Researcher: A loop tyrosine, flanked by glutamates along the chain and near several leucines, marks this site on a Lon N-terminal domain-containing protein from Bacteriovoracaceae.

The target is: MNMRTKSLYPYAGQYCPVDIFGYASNGIPGIEIVGVGKYARSMKEKFIYLSRKNKLKFPMKRFVLCVEGELEGKKFKDEEYRYLELPLLLMLWSLTGHLPLQALEDCFAAGKISVEGEVTALELTENQQIALWELFNLNDSQSLKVIAPNKTRVYEEYYHLPFEGLMDSLLINNT

The starting minibinder is: MKTKEELEKMLERKIKLLEKSKTGKEVKELLGDNGNPEIVEFLVKAVVKNYKEIIEDIKEEIE

Backbone model:
């Protein structure tokens, strides 16, 4: 199964879009995060910790998460690369089968994830949220889905999918 | 920019539409073949609950 989405992170006063891809293969079991340079190790370890805390048993497969967007050469002052943690974790848990998501092409997610599993969403102004539409190449019959914590300010024309609600669904699927 | 009252009204309309929906279209698109009716219903309820909580927060701020 292959999955794709788009996200963004702040850098130098701008929001930088990225393309994110993920797949599973029969290689050496484990998690590989590509395109984030030296930050891959800390993200991987956090995702392993969160997965164990939620008692998720990964298939014996190689899971690969790729970030395209020139992130590797940047120096971050406030860990702004961490806003990619939310879309990467959602993709990982979807690829492992623990979160039953199949279509992420019309979903936007950007947020830092704590070791307790709490999400701090990237704050965007209303105009910045409206501009997200242009990133996602959606037709007129589609809605942009925004995955973010409960009570996050989401542009009212988009569909707010609360992160906590998705996690509750994940627990149900593990029975 | 929208006022708090305008935002409240828009969210109340969205809740009404979601409660009328029998399909959970956005949730079904997200879940694809994995979306059984029980999971779809749980997620739609979580979406509605979140919008209602936002409305309650807005009402408290207006006061």
């Amino acid at each position: 199964m292959n999955m794709r989405t788009k996200s963004l992170y702040p850098y130098a006063g701008q929001y930088c879009p990225v393309d994110i891809f993920g797949y599973a293969s029969n290689g050496i079991p484990g998690i590989e995060i590509v395109g984030v340079g030296k930050y891959a190790r800390s993200m991987k370890e956090k995702f392993i910790y969160l997965s164990r805390k939620n008692k998720l048993k990964f298939p014996m497969k190689r899971f690969v998460l790729c970030v395209e967007g020139e992130l590797e050469g940047k120096k971050f002052k406030d860990e702004e690369y961490r806003y990619l943690e939310l879309p990467l974790l959602l993709m990982l848990w979807s690829l492992t089968g623990h979160l039953p998501l199949q279509a992420l092409e019309d979903c936007f997610a950007a947020g830092k994830i704590s070791v307790e599993g709490e999400v701090t969403a990237l704050e965007l102004t209303e105009n910045q949220q409206i501009a997200l539409w242009e990133l996602f190449n959606l037709n007129d019959s589609q809605s942009l889905k925004v995955i973010a914590p409960n009570k996050t300010r989401v542009y009212e024309e988009y569909y707010h999918l609360p992160f906590e609600g998705l996690m509750d669904s994940l627990l149900i699927n593990n029975t | 920019m929208k006022t708090k009252e305008e935002l409240e009204k828009m969210l109340e309309r969205k809740i009404k539409l979601l409660e009328k929906s029998k399909t959970g279209k956005e949730v079904k698109e997200l879940l694809g073949d994995n979306g059984n009716p029980e999971i779809v219903e749980f997620l739609v309820k979580a979406v509605v609950k979140n919008y209602k909580e936002i409305i309650e927060d807005i009402k408290e701020e207006i006061e």

How do they meet?

Modeller: All structures and outcomes here are computed rather than measured, so they may be mistaken. The binder's three helices each reach that tyrosine, target Y159. Helix 2 also meets target P100 to A103 and K145, while helix 3 runs past target K151, H160, L166 and I172. The binder ends at position 63, so higher numbers always belong to the target.

Researcher: With the start as the running best, is the E26D and L31E design better, worse or tied?

Modeller: Far worse, by prediction. In helix 2, E26 lies against target K145 and Y159, and L31 against P100. The variant has no reliable pose. A charge beside proline or a shorter acid could be responsible.

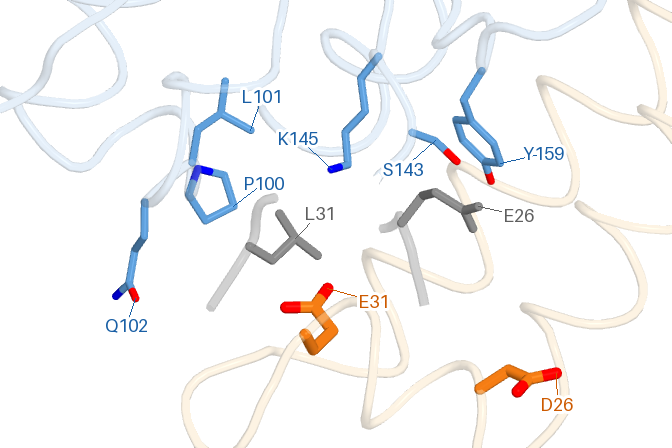
E26D and L31E are overlaid on the earlier pose near target P100, K145 and Y159, with old side chains gray, new ones orange and target residues blue. Here and below, any dashes link polar atoms that lie close in one sampled model; the text counts only contacts that most of the models share.

Researcher: If we introduce K14N and N34L, should the binder improve?

Modeller: No, expect a steep decline. K14 in helix 1 hydrogen-bonds to the backbone of target E156 and Y158, and loop residue N34 rests on P100 and Q102. The variant cannot be placed with confidence, so the cause stays open.

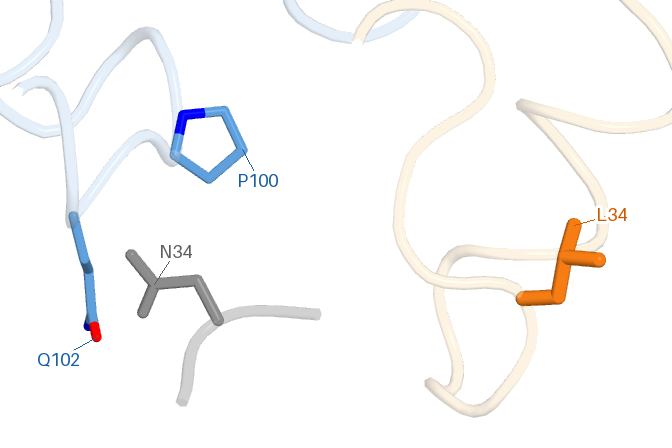
N34L is overlaid on the earlier pose beside target P100 and Q102.

Researcher: Could L30F with L31Y boost binding?

Modeller: No, predicted binding falls sharply. L30 in helix 2 nestles against target L101 and L161 and pairs its backbone with Q102 and A103, while L31 covers P100. Adjacent rings may crowd this patch, but no dependable pose emerges to confirm that.

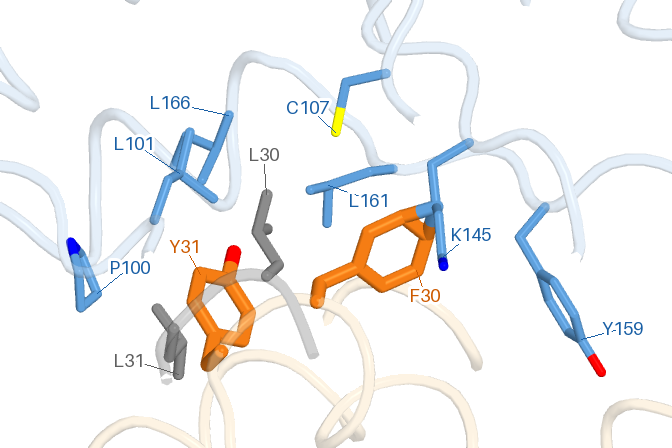
L30F and L31Y appear with target P100, L101, Y159 and L161.

Researcher: Do L18F and E26V weaken or strengthen the grip?

Modeller: They are predicted to weaken it greatly. L18 in helix 1 touches target Y159, whereas F18 finds no lasting contact. V26 still meets K145 and Y159, but without a charge to complement the lysine. Either loss could matter.

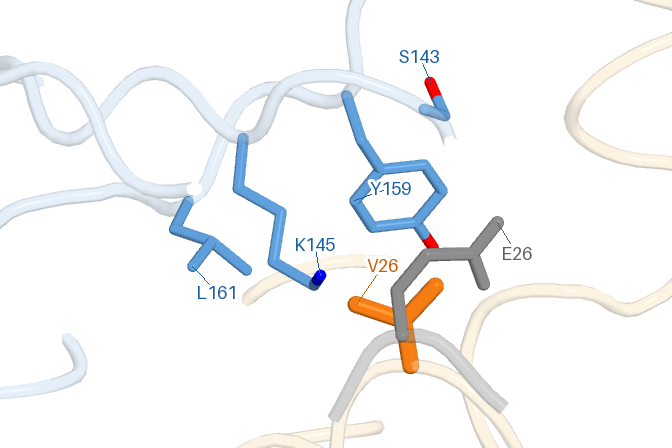
E26V appears with target K145 and Y159.

Researcher: Does the K14F and V47I design weaken or strengthen the association?

Modeller: It weakens the modelled association severely. Phenylalanine cannot supply K14's hydrogen bonds to the target backbone, and isoleucine adds bulk where V47, in helix 3, meets target Y159. The new pose is too uncertain to show whether either is the cause.

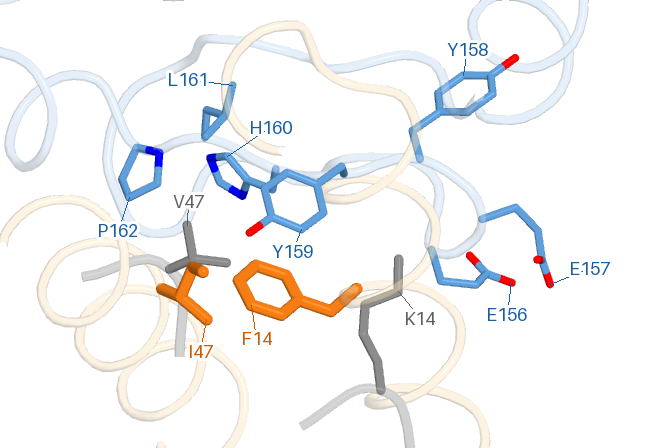
K14F and V47I are overlaid on the earlier pose along target E156 to P162.

Researcher: How would you tag E26K with N50W: better, worse or tie?

Modeller: Much worse in the prediction. N50 in helix 3 fits against target N150 and P162 and hydrogen-bonds to H160 and the K151 backbone. Tryptophan may not fit there, and K26 may repel target K145, though the variant gives no trustworthy pose.

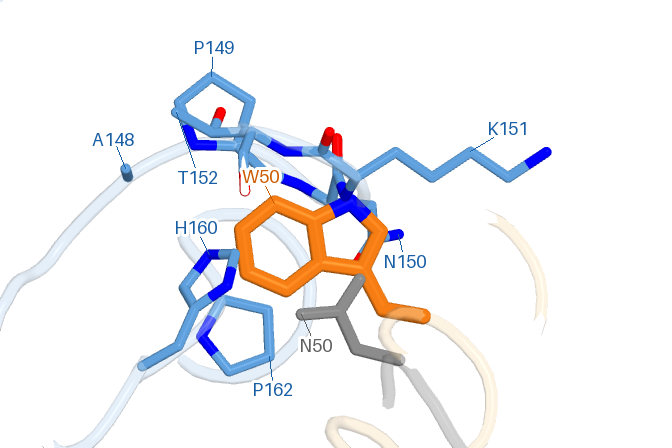
N50W is overlaid on the earlier pose among target N150, K151, H160 and P162.

Researcher: Should we expect improvement from E29Q and Y51E?

Modeller: No, expect a decline. In helix 2, Q29 hydrogen-bonds to target D106 and K145, removing a like-charge pairing with the former but also a salt bridge with the latter. In helix 3, Y51 leans on target H160 and bonds to its backbone, whereas E51 only grazes it. The losses seem to outweigh the relief.

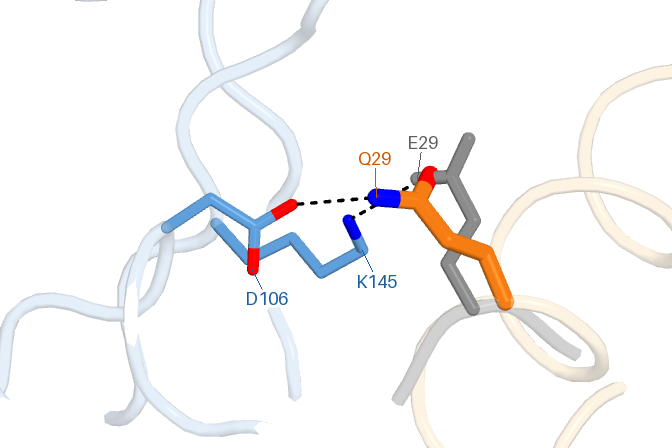
E29Q appears with target D106 and K145.

Researcher: Could F42L and V47T boost binding?

Modeller: Yes, a gain is predicted, and this becomes the running best. In helix 3, F42 contacts target I172, while L42 also reaches D168 and S169. T47 keeps valine's contact with Y159 and adds hydrogen bonds to it and the H160 backbone. A hydroxyl on a valine-sized side chain plausibly suits this partly polar spot, but either substitution could supply the gain.

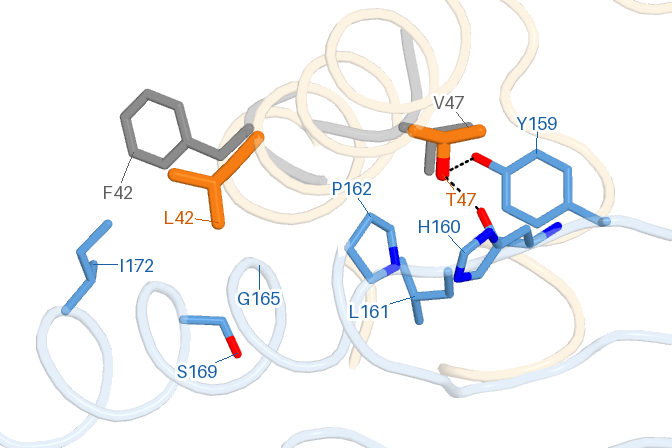
F42L and V47T appear with target Y159, H160, S169 and I172.

Researcher: Do L7M and L43I loosen or tighten that design's grip?

Modeller: They loosen the predicted grip considerably. L43 in helix 3 sits against target L161, G165 and L166, which I43 only brushes, perhaps because it branches nearer the backbone. In helix 1, M7 keeps L7's contact with target Y155 but loses R153.

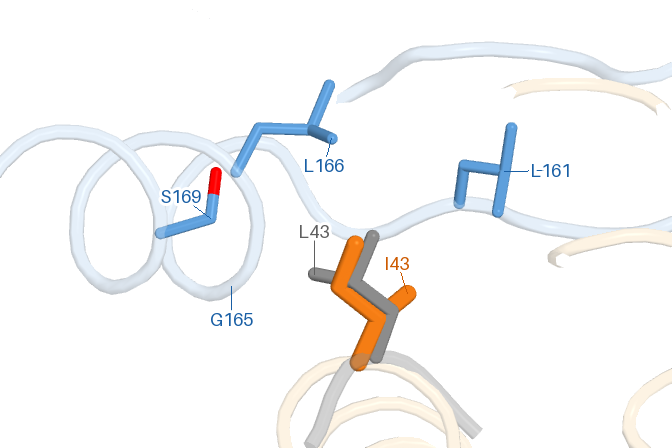
L43I appears with target L161, G165, L166 and S169.

Researcher: Does S21A with G35A weaken or strengthen the association?

Modeller: It strengthens the computed association, and both substitutions join the running best. Neither position 21 in helix 1 nor loop position 35 holds a target contact before or after, so direct contacts do not explain this. Alanine may steady the binder's fold. Elsewhere, binder E38 gains target I172 and I39 gains P100 and N173, while some other contacts lapse.

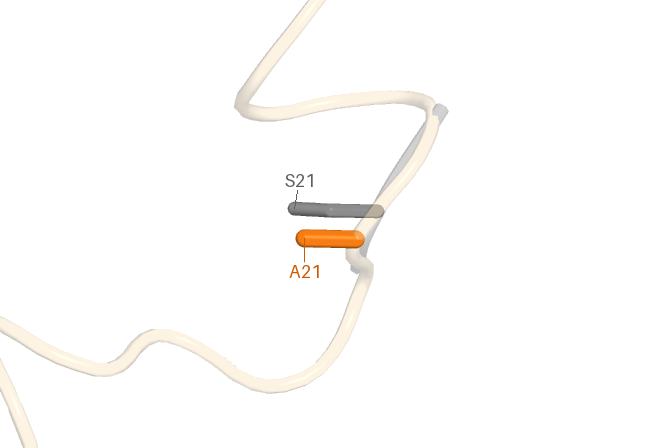
S21A is shown with no target residue near enough to draw.

Researcher: Is E26F with L43N better, worse or a tie?

Modeller: Worse, as modelled. F26 retains contact with target K145 and Y159 but lacks the charge. N43 trades leucine's packing for hydrogen bonds to target S169 and the L166 backbone, which may be poor compensation on a largely nonpolar patch.

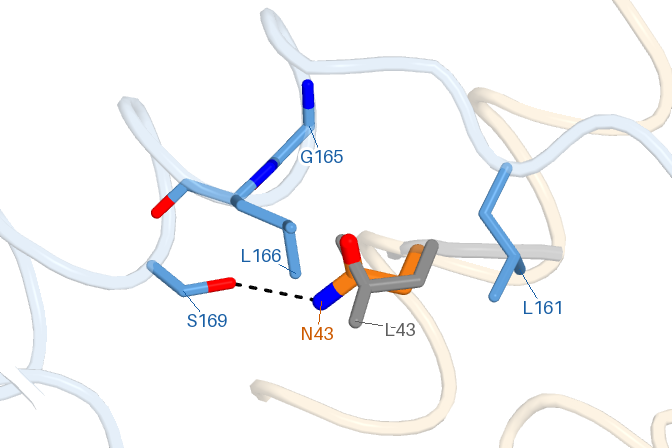
L43N appears with target L161, G165, L166 and S169.

Researcher: If we introduce L31Y and I39T, should the binder improve?

Modeller: No, expect no meaningful change, so the running best stays. Y31 keeps target P100 and adds L101 and a hydrogen bond to S169. In helix 3, T39 makes a backbone hydrogen bond to S169 but gives up isoleucine's contacts with P100, I172 and N173. Gains and losses may cancel.

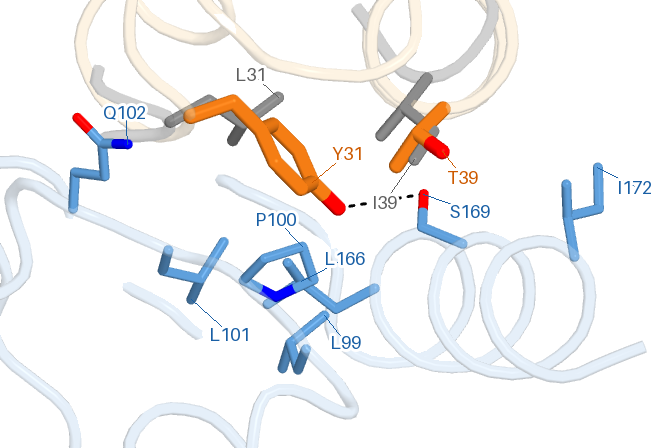
L31Y and I39T appear with target P100, L101, S169 and I172.

Researcher: Could M1R and L30Y raise affinity?

Modeller: No, predicted affinity drops a long way. At the binder's tip, R1 engages target E126, which M1 hardly reaches. Y30 loses L30's backbone pairing with Q102 and A103 and meets Y159 and the H160 backbone instead. The binder shifts, and its E26 and E29 lose contacts with target K145, suggesting that tyrosine fits leucine's place poorly.

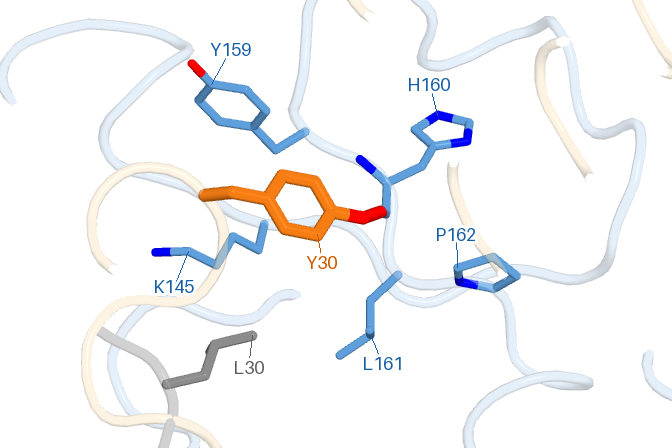
L30Y appears near target K145, Y159 and H160, with the old binder overlaid on the new pose.

Researcher: Do E38A and Y51F weaken or strengthen the hold?

Modeller: They weaken the predicted hold greatly. In helix 3, A38 loses E38's contact with target I172. F51 touches Y159 and H160 but lacks the hydroxyl for Y51's bonds to the Y158 and H160 backbone. Binder L30 also loses its bond to target A103, so the cost may be spread out.

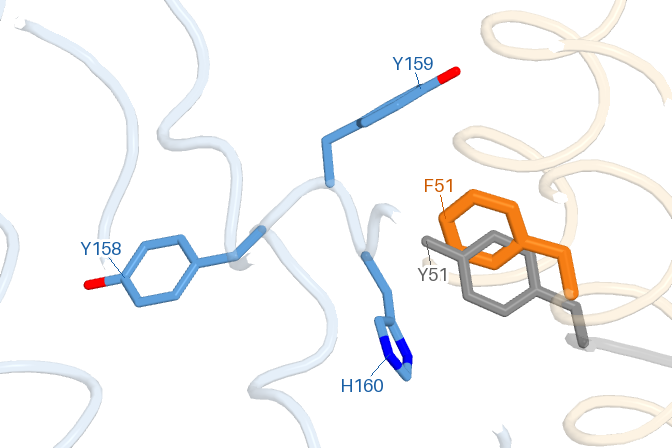
Y51F appears with target Y158, Y159 and H160.

Researcher: Does the L31I and Y51L design weaken or strengthen the association?

Modeller: Neither, by prediction, and the running best is unchanged. I31 keeps target P100 and adds L101, while L51 loses tyrosine's hydrogen bonds and has no persistent contact. Either I31 compensates or those bonds matter less than they appear to.

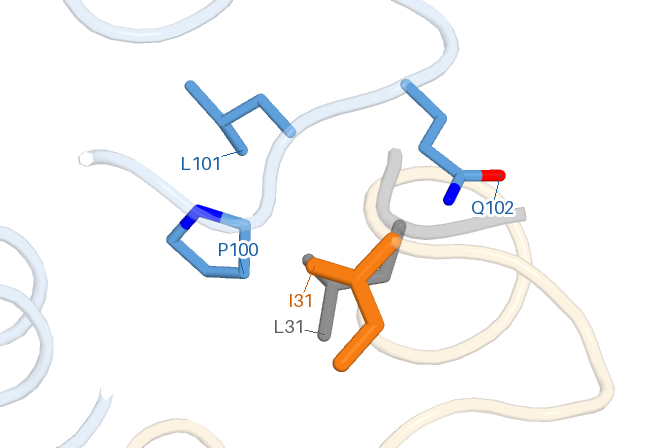
L31I appears with target P100, L101 and Q102.

Researcher: Better, worse or tie for L7T with L30F?

Modeller: The prediction is worse. T7 touches target E156, where L7 now has no stable partner. F30 preserves the backbone pairing and adds L101, I147, Y159 and L161, but binder E26 comes off target K145. The ring may disturb its neighbours despite touching more surface.

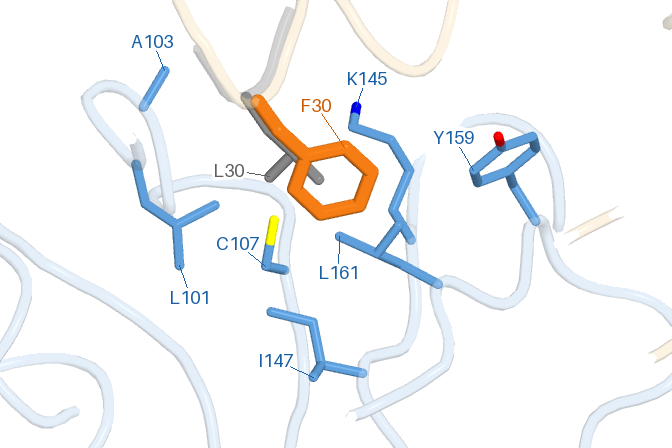
L30F appears among target L101, K145, I147, Y159 and L161.

Researcher: Should we expect K14L and E60K to improve the binder?

Modeller: Yes, improvement is expected, and this becomes the running best. L14 rests against target E156 in place of lysine's hydrogen bonds to the backbone. Position 60 in helix 3 has no regular contact either way. Leucine may be cheaper to shield from water, or K60 may suit the nearby acidic loop from a distance, but the contacts do not settle it.

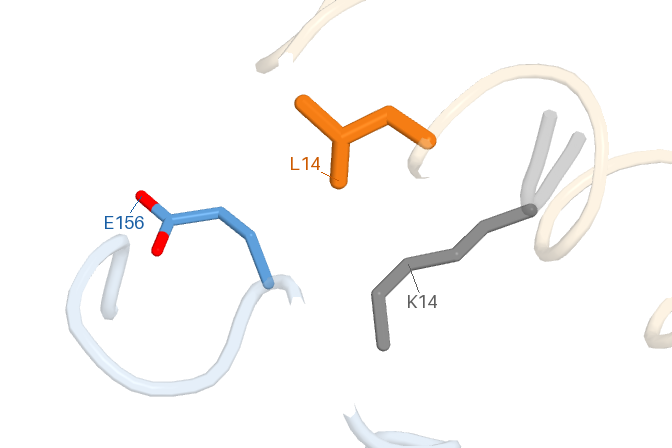
K14L appears beside target E156, with the old binder overlaid on the new pose.

Researcher: Which design is best overall?

Modeller: That one, carrying K14L, S21A, G35A, F42L, V47T and E60K. It is predicted to be far better than the start, with a confidently modelled interface.

Its sequence is: MKTKEELEKMLERLIKLLEKAKTGKEVKELLGDNANPEIVELLVKATVKNYKEIIEDIKKEIE

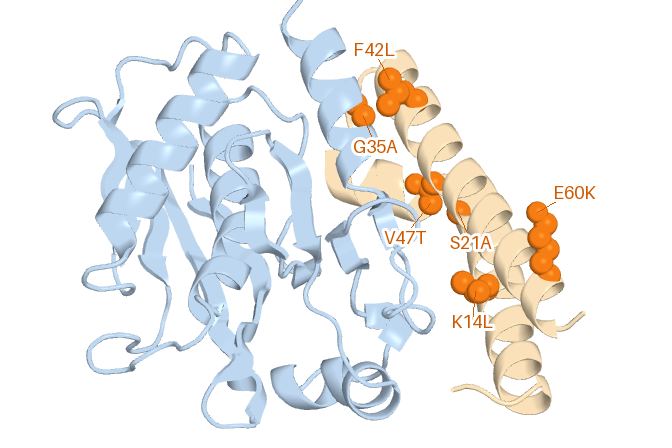
The final complex shows the target in pale blue, the binder in pale orange and the substituted side chains as orange spheres.

Researcher: What does this target want from a binder?

Modeller: The substitutions come in pairs, so individual preferences are inferences. In helix 2, the predictions favor leucine at 30, its backbone paired with target Q102 and A103, and glutamates at 26 and 29 beside target K145. In helix 3, they favor leucines at 42 and 43 against the target helix spanning G165 to I172, threonine at 47 by Y159, and asparagine at 50 bonding to K151 and H160. They also favor leucine at 14 together with lysine at 60, and alanines at 21 and 35, although only 14 steadily touches the target.

Position 31 can take isoleucine or tyrosine over target P100, and 51 can take leucine alongside I31, though designs with glutamate or phenylalanine at 51 fare worse. The predictions argue against aromatic rings at 30, an acid at 31, replacing E26, isoleucine or asparagine at 43, and a bulky ring at 14, 18 or 50. Overall, they favor side chains that fit closely over larger ones that merely touch more.